Side-chain requirements of an antibody Fv directed against UPF0102 protein CME58_09620

A protein surface that mixes charged, polar and nonpolar groups poses a problem of compensation: a binder must cover the nonpolar parts while replacing the water it strips from the rest. The site examined here, on the gammaproteobacterial UPF0102 protein CME58_09620, was of this kind, with acidic, basic and hydrophobic side chains spread across helices, strands and loops. All structures and mutational effects described below came from computation, and none was measured experimentally.

Target sequence: MRTVGQHWERCAEAYLSRQGLQSIARNFATRHGEIDLIMLDDHHIAFVEVRYRSASRFGDARLSVTAAKQRRVRRCAQSFLQTHPAWQSYPCRFDVIAYDAHRDVHEPLWLRAAFDTTTGMS

Starting Fv: VH: EVQLVESGGGLVQPGGSLKLSCAASGFTFSDYHMNWVRQAPGKGLEWVARIRNKDFDYDTYYADSVKDRFTISRDDSKNTAYLQMNNLKTEDTAVYYCAREDGDGLFKIEYWGQGTLVTVSS VL: QTVVTQEPSLTVSPGGTVTLTCGSSTGARIKPNQVNWVQQKPGQAPRGLIGSIFTKASGTPARFSGSLLGGKAALTLSGVQPEDEAEYYCLLRQGLTAVFGGGTKLTVL

Predicted complex (target, then binder):
């Protein structure tokens, strides 16, 4: 049974796959946090946060990932790399895919390298 | 040794049904995605269907030519993939292969079965 | 709808070099993680040669190499042997599905 969040995550995966990315993992979770999608983009690993918002509000504030969420995502990503040695040597980035009630579900906003990879990965 | 063995092919009339099996051994079946590929006599390869592993919720995908008529499935406890083929047409006549796809994010389809022949004829 | 295009046939002398190509009808750039090369000799089941453009399958001879060439996938055979006479298919990932090219019949004369 899919939740609303799982629906948008599958939409984001399908969109990114059409852009040529390939899924490494979906809903990777640790005690530190969760990463919605882990995608291979050529020679980079993209750790992807999928966001969506209701039609009741407009603006870019929901595209920002809080410092606390960024720290949790970075820790979770470090745990992924520690448990998957084949990927440890790949450069990484953190992306955001954002869906809006007024946008086509096939046309999200894709923010590549939305936040820095170097802070807080310890 | 990785092995894939297809079975269940045979002669069937148009409009009939068949269920193919692909028995796997020599690897951890639940880690891999599985594909069905067919080859009509004297023709090239045609990708037919894909089922993802447990980590991707067993999501399924089909070529347009078989969508809504064929159903791919798997039973990880039996190390077996299946292709249920309904409403068969003469153009479905082919050797059907199963092929193993790596589940690690690299698109690699290295190992294939020997194939099983399906003939759809009045 | 997307078609995957390969040369229908190519001929090469033993010891020669040949490059097979694989492209999308949309002209979209092909990425490494979208491509598999598959060999099929007469009367045999297919086998994978190269996945993700550069990753050789177990048992793929060193004379086979994959590359990207002008937005297309390429398979180069250097020092072709008579046993390389076969059909070669590319398989392109398209979103979450995949499509085979029409295949290239390689003749070694």
């Amino acid at each position: 049974m899919r939740t609303v969040g799982q629906h948008w995550e599958r939409c984001a995966e399908a969109y990114l796959s059409r852009q040529g990315l390939q899924s490494i993992a979906r809903n990777f979770a640790t005690r530190h946090g969760e990463i919605d999608l882990i995608m291979l983009d050529d020679h980079h690993i993209a750790f992807v946060e999928v966001r969506y918002r209701s039609a009741s509000r407009f603006g870019d504030a929901r595209l920002s990932v809080t410092a606390a969420k960024q720290r949790r995502v970075r820790r979770c990503a470090q745990s992924f790399l520690q448990t998957h040695p084949a990927w440890q040597s790949y450069p990484c980035r953190f992306d955001v895919i954002a869906y809006d009630a007024h946008r086509d579900v096939h046309e999200p906003l894709w923010l590549r390298a939305a936040f820095d990879t170097t802070t807080g990965m310890s | 040794e990785v092995q894939l063995v297809e079975s269940g092919g045979g002669l069937v009339q148009p409009g009939g049904s068949l269920k193919l099996s692909c028995a796997a051994s020599g690897f951890t079946f639940s880690d891999y995605h599985m594909n069905w590929v067919r080859q009509a006599p004297g023709k090239g390869l045609e990708w037919v269907a894909r089922i993802r592993n447990k980590d991707f919720d067993y999501d399924t995908y089909y070529a347009d030519s078989v969508k809504d008529r064929f159903t791919i499935s798997r039973d990880d406890s039996k190390n077996t993939a299946y292709l249920q083929m309904n409403n068969l047409k003469t153009e479905d006549t082919a050797v059907y292969y199963c092929a193993r796809e790596d589940g690690d994010g690299l698109f690699k389809i290295e190992y294939w079965g020997q194939g099983t022949l399906v003939t759809v004829s009045s | 709808q997307t078609v995957v295009t390969q040369e229908p046939s190519l001929t090469v002398s033993p010891g020669g070099t040949v490059t097979l190509t694989c492209g999308s009808s949309t002209g979209a750039r092909i990425k490494p993680n979208q491509v598999n090369w598959v060999q099929q000799k007469p009367g045999q089941a297919p086998r994978g040669l190269i996945g993700s453009i550069f990753t050789k399958a177990s048992g793929t001879p060193a004379r086979f190499s994959g590359s990207l060439l002008g937005g297309k996938a390429a398979l180069t055979l250097s020092g072709v042997q008579p046993e390389d006479e076969a059909e070669y298919y590319c398989l392109l990932r398209q979103g979450l599905t995949a499509v085979f090219g029409g295949g290239t019949k390689l003749t070694v004369l």

Binder residues carry the prefix H: or L: for the heavy or light chain, and target residues carry none. Numbering is sequential along each chain.

In the starting model, CDR-H2 formed salt bridges from H:Arg52 to Glu13 and from H:Asp57 and H:Asp59 to Arg10 and Arg26, while H:Phe56 lay against a target strand. H:Leu106 of CDR-H3 rested on Trp87. The light chain made contact through L:Lys31 and L:Asn33 in CDR-L1 and L:Leu96 in CDR-L3.

(1) The first design carried H:D59Q in CDR-H2, where the aspartate had paired with Arg10 and Arg26 while lying near the like-charged Glu13. Predicted affinity decreased sharply relative to the start, and the complex could not be modelled reliably. Glutamine can form hydrogen bonds but is uncharged, so the loss of the salt bridges probably outweighed any relief of repulsion.

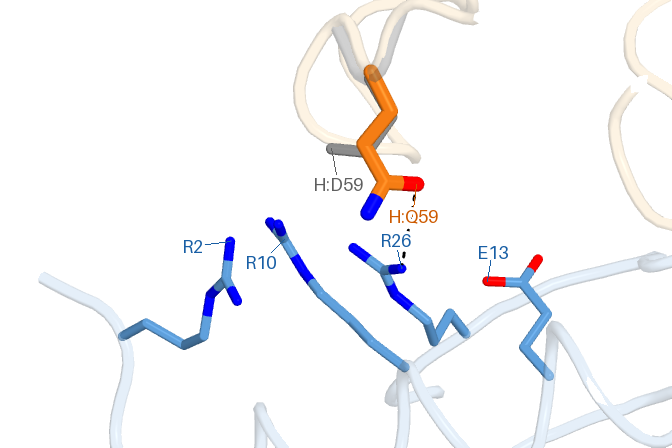
H:D59Q beside Arg10, Glu13 and Arg26, with the old side chain in gray, the new one in orange and target residues in blue. Only one of the repeated predictions is pictured each time, with dashes for its possible hydrogen bonds; the text follows the consensus of the predictions, so the two can differ.

(2) H:F56M, H:D59I and H:F107V were introduced together. H:Phe56 had covered Ser23, Ala25 and Arg26 and made a backbone hydrogen bond to Arg26, H:Asp59 had bridged the arginines, and H:Phe107 of CDR-H3 had only grazed Gln22. The combination was a far poorer predicted binder, with no dependable placement on the target. Removal of the carboxylate may have sufficed, as in design 1, but the individual effects could not be separated.

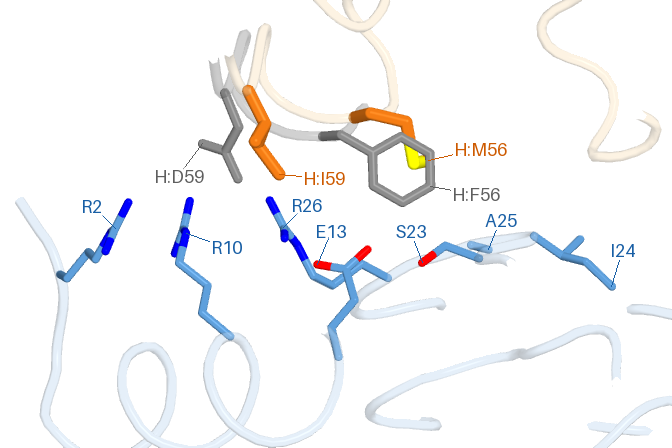
H:F56M and H:D59I overlaid on the earlier pose, near Arg10, Ser23, Ala25 and Arg26.

(3) L:L96V shortened the CDR-L3 leucine that had rested against Ala14 and Ser17 on a target helix. The mutation was predicted to be strongly deleterious, and the binding geometry became uncertain. Valine is one carbon smaller and branches next to the backbone, so it plausibly failed to reach the helix surface.

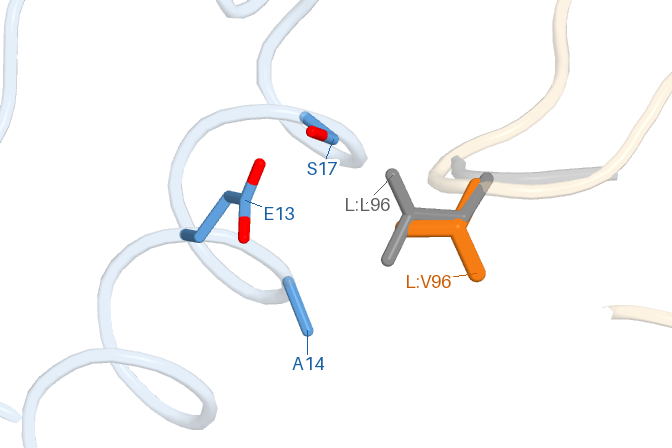
L:L96V with Glu13, Ala14 and Ser17.

(4) This design combined H:D57E, H:G105Q and L:G95Q. H:Asp57 had formed salt bridges with Arg10 and Arg26. H:Gly105 in CDR-H3 had lightly touched Gln22, Ser23, Ile24 and Leu40, as L:Gly95 in CDR-L3 had Ser17 and Arg18. Predicted affinity fell steeply, and no credible complex emerged. Either glutamine could have crowded the interface, or the longer glutamate could have misplaced its charge, but no single mutation could be blamed.

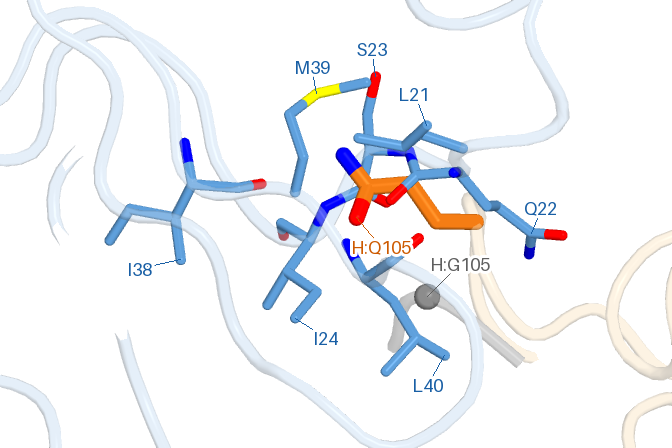
H:G105Q overlaid on the earlier pose, near Gln22, Ser23, Ile24 and Leu40.

(5) L:N33Y placed an aromatic ring in CDR-L1, where asparagine had lain against Gln22 and Leu40. The change was predicted to be neutral. Tyrosine kept those contacts, extended to Gly20 and Leu21, and hydrogen-bonded to the Gly20 backbone. The added contacts brought no evident advantage, perhaps because accommodating the ring had its own cost. The starting Fv remained the best design so far.

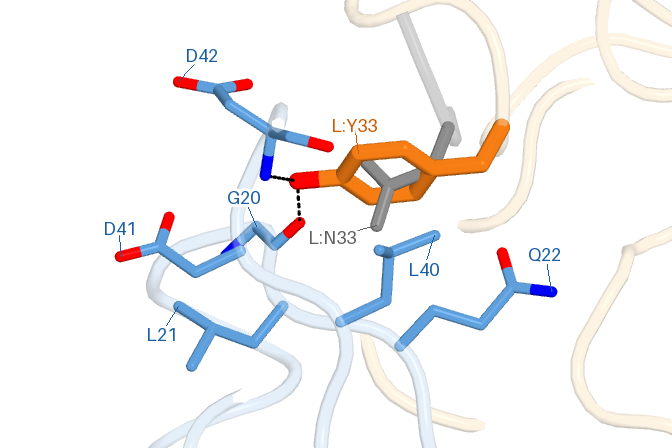
L:N33Y with Gly20, Leu21, Gln22 and Leu40.

(6) L:G95L added a branched hydrocarbon side chain to the CDR-L3 glycine that had skirted Ser17 and Arg18. The result was a much poorer predicted binder whose contacts could not be assigned with confidence. There may have been too little room beside the helix, or the loop may have needed backbone angles that glycine adopts most readily.

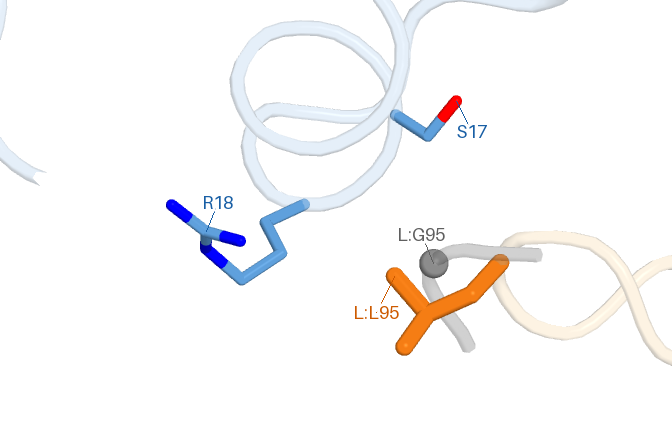
L:G95L with Ser17 and Arg18.

(7) H:G105L made the same substitution in CDR-H3, at the glycine lying just over Gln22, Ser23, Ile24 and Leu40. A large decrease in predicted affinity followed, without a reliable model of the complex. Although Ile24 and Leu40 offered hydrophobic partners, the loop probably approached these strands too closely to admit a leucine.

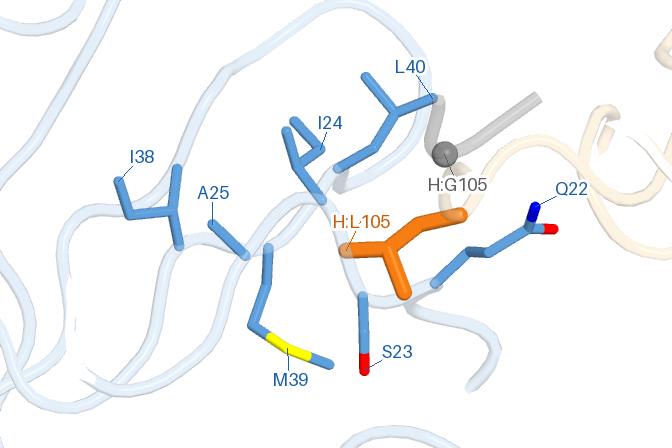
H:G105L overlaid on the earlier pose, with Gln22, Ser23, Ile24 and Leu40.

(8) L:R93L replaced a CDR-L3 arginine that had made only marginal contact with Gln22. It was predicted to be highly deleterious, and the Fv had no well-defined position on the target. So slight a contact did not explain the loss, which may instead have reflected a change in the conformation of the loop.

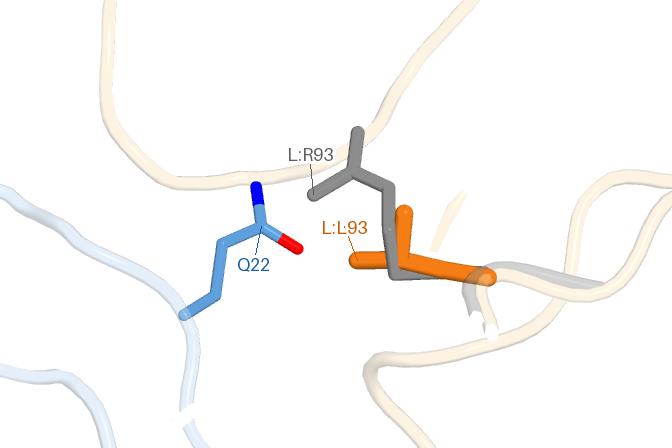
L:R93L overlaid on the earlier pose, near Gln22.

(9) L:K31Y exchanged a CDR-L1 lysine for tyrosine. The lysine had formed a salt bridge with Asp41, hydrogen-bonded to the Gln19 backbone and lain across Gly20. Predicted affinity decreased greatly, leaving no trustworthy binding geometry. A rigid, neutral phenol presumably could not substitute for a flexible chain whose ammonium group served both a carboxylate and a backbone carbonyl.

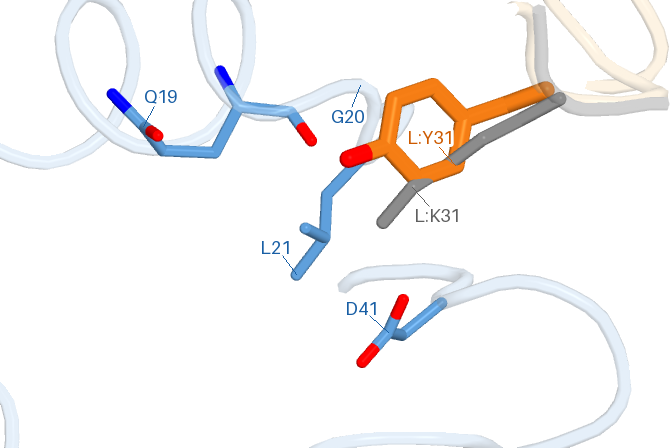
L:K31Y overlaid on the earlier pose, with Gln19, Gly20 and Asp41.

(10) H:D59G removed the CDR-H2 side chain that had engaged Arg10 and Arg26 close to Glu13. This design was a far poorer predicted binder than the start and could not be placed securely. Glycine may also have loosened the loop, but it shared with glutamine and isoleucine the absence of a negative charge, which was the simplest common explanation.

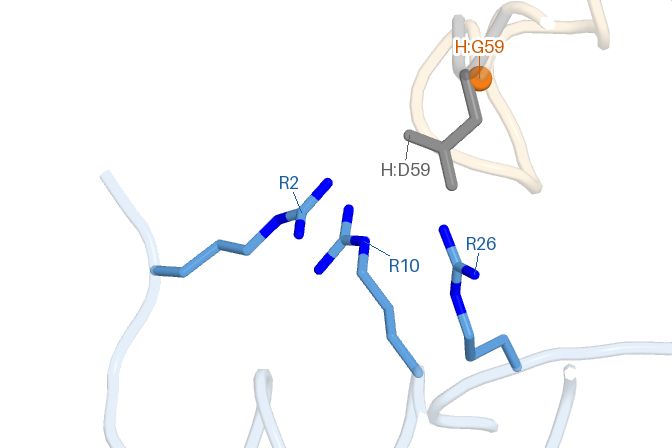
H:D59G with Arg2, Arg10 and Arg26.

(11) L:I53L, L:T55K and L:L96I were made together. L:Ile53 and L:Thr55 in CDR-L2 had had no consistent contact with the target, whereas L:Leu96 had rested on Ala14 and Ser17. Predicted affinity increased. L:Leu53 now nestled against Leu40, His43 and Tyr90, while L:Lys55 just reached Tyr90 and L:Ile96 only brushed Ser17. Elsewhere, L:Pro32 gained contact with His43, and H:Asp59 no longer lay close to Glu13. The new CDR-L2 packing was a plausible source of the gain, although no design isolated it. All three mutations were carried forward in what became the best design so far.

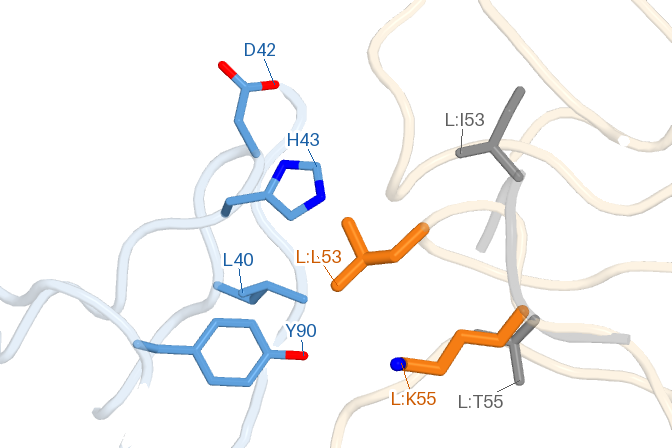
L:I53L and L:T55K near Leu40, His43 and Tyr90, with the old binder overlaid on the new pose.

(12) L:K31Y was introduced into design 11, where the lysine had still contacted the Gln19 backbone, Gly20 and Asp41. The mutation was again predicted to be strongly deleterious, and the mode of binding was unresolved. The additional light-chain packing apparently could not compensate for losing the lysine's charge and hydrogen bond.

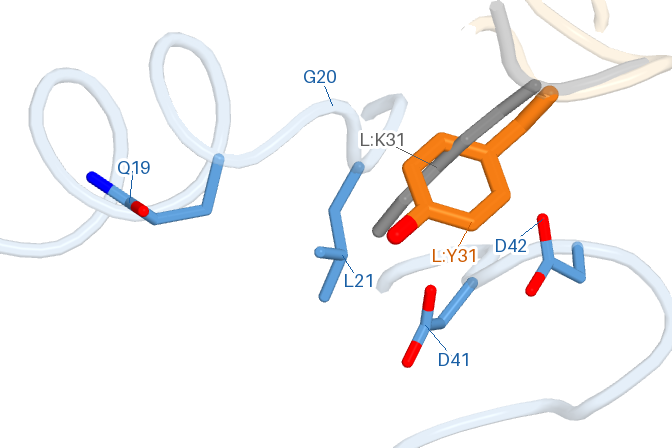
L:K31Y overlaid on the earlier pose, with Gln19, Gly20, Asp41 and Asp42.

(13) L:R93P, also made in design 11, put proline in place of the CDR-L3 arginine that had grazed Gln22. It was predicted to be beneficial. The proline itself made no persistent target contact, but L:Asn33 gained hydrogen bonds to Gln22 and the Asp42 backbone, while L:Lys31 lost its packing against Gly20. Because leucine had fared badly here, albeit in the starting background, removal of the charge was an unlikely explanation on its own. Proline may instead have restrained CDR-L3 in a shape that helped seat the neighbouring CDR-L1. The mutation was retained, making this the best design so far.

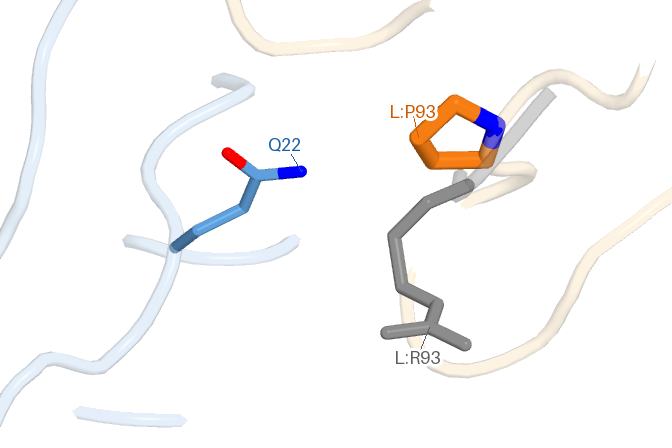
L:R93P with Gln22.

(14) L:G95T gave design 13 a small, polar, β-branched side chain where glycine had lightly touched Ser17 and Arg18. Predicted affinity decreased markedly. The threonine did pack against Arg18, so the contacts alone did not account for the result. Together with design 6, it suggested that the loop depended on the compactness or backbone freedom of glycine, which was kept.

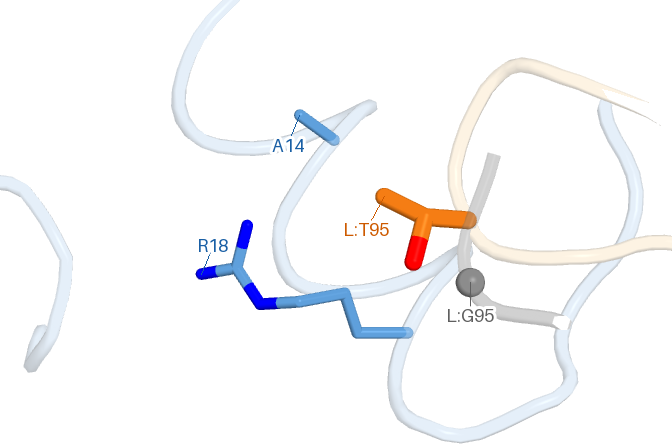
L:G95T with Ala14 and Arg18.

(15) L:I96L returned leucine to the CDR-L3 position at which isoleucine, in design 13, had rested on Ala14. The resulting design was a better predicted binder than design 13. Leucine contacted Glu13 and Ser17 as well as Ala14. Since the two residues are isomers, shape was the likely cause: branching farther from the backbone appeared to suit this helix, consistent with the result for valine. The comparison also suggested that design 11 had improved in spite of L:L96I.

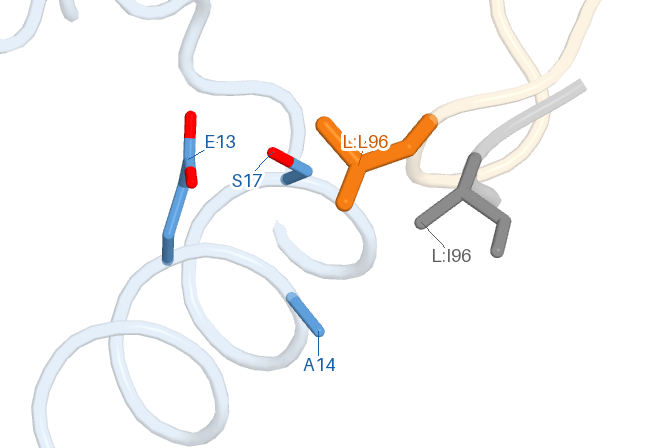
L:I96L with Glu13, Ala14 and Ser17.

Design 15 was the best overall, with a confidently modelled interface and a far higher predicted affinity than the starting Fv. It differed from the start by L:I53L, L:T55K and L:R93P.

Final Fv: VH: EVQLVESGGGLVQPGGSLKLSCAASGFTFSDYHMNWVRQAPGKGLEWVARIRNKDFDYDTYYADSVKDRFTISRDDSKNTAYLQMNNLKTEDTAVYYCAREDGDGLFKIEYWGQGTLVTVSS VL: QTVVTQEPSLTVSPGGTVTLTCGSSTGARIKPNQVNWVQQKPGQAPRGLIGSLFKKASGTPARFSGSLLGGKAALTLSGVQPEDEAEYYCLLPQGLTAVFGGGTKLTVL

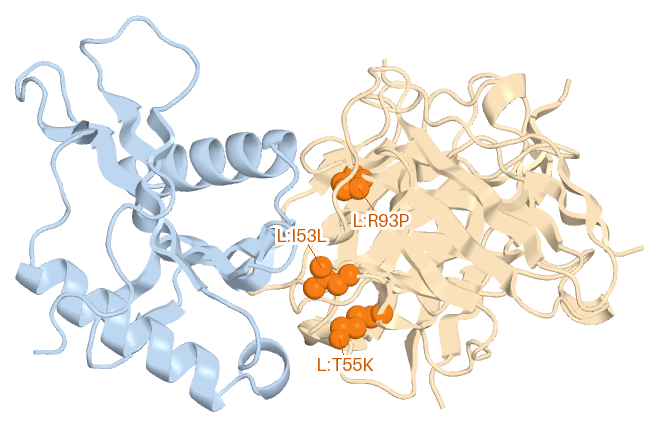
The whole final complex, with the target in pale blue, the binder in pale orange and side chains that differ from the start as orange spheres.

Taken together, the predictions favored a binder that matched the target's charges locally. In CDR-H2, this meant H:Asp57 and H:Asp59 facing Arg10 and Arg26, with H:Arg52 opposite Glu13. In CDR-L1, it meant the flexible cation of L:Lys31 reaching Asp41 and the Gln19 backbone, despite the nearby Arg112 in the final model. Of these residues, only H:Asp59 and L:Lys31 were tested singly. L:Asn33 ultimately hydrogen-bonded to Gln22 and the backbones of Gly20, Leu40 and Asp42, although tyrosine had served about equally well in the starting background.

The favored nonpolar contacts were L:Leu96 on the helix at Glu13, Ala14 and Ser17 and, on less direct evidence, L:Leu53 against Leu40, His43 and Tyr90. H:Phe56 on the strand and H:Leu106 on Trp87 persisted, but their contributions were not isolated. Proline was preferred at L:93, probably for loop shape. The changes to avoid, according to the predictions, were loss of charge at H:59 or L:31, β-branching at L:96, leucine at L:93, and added bulk at H:Gly105 or L:Gly95.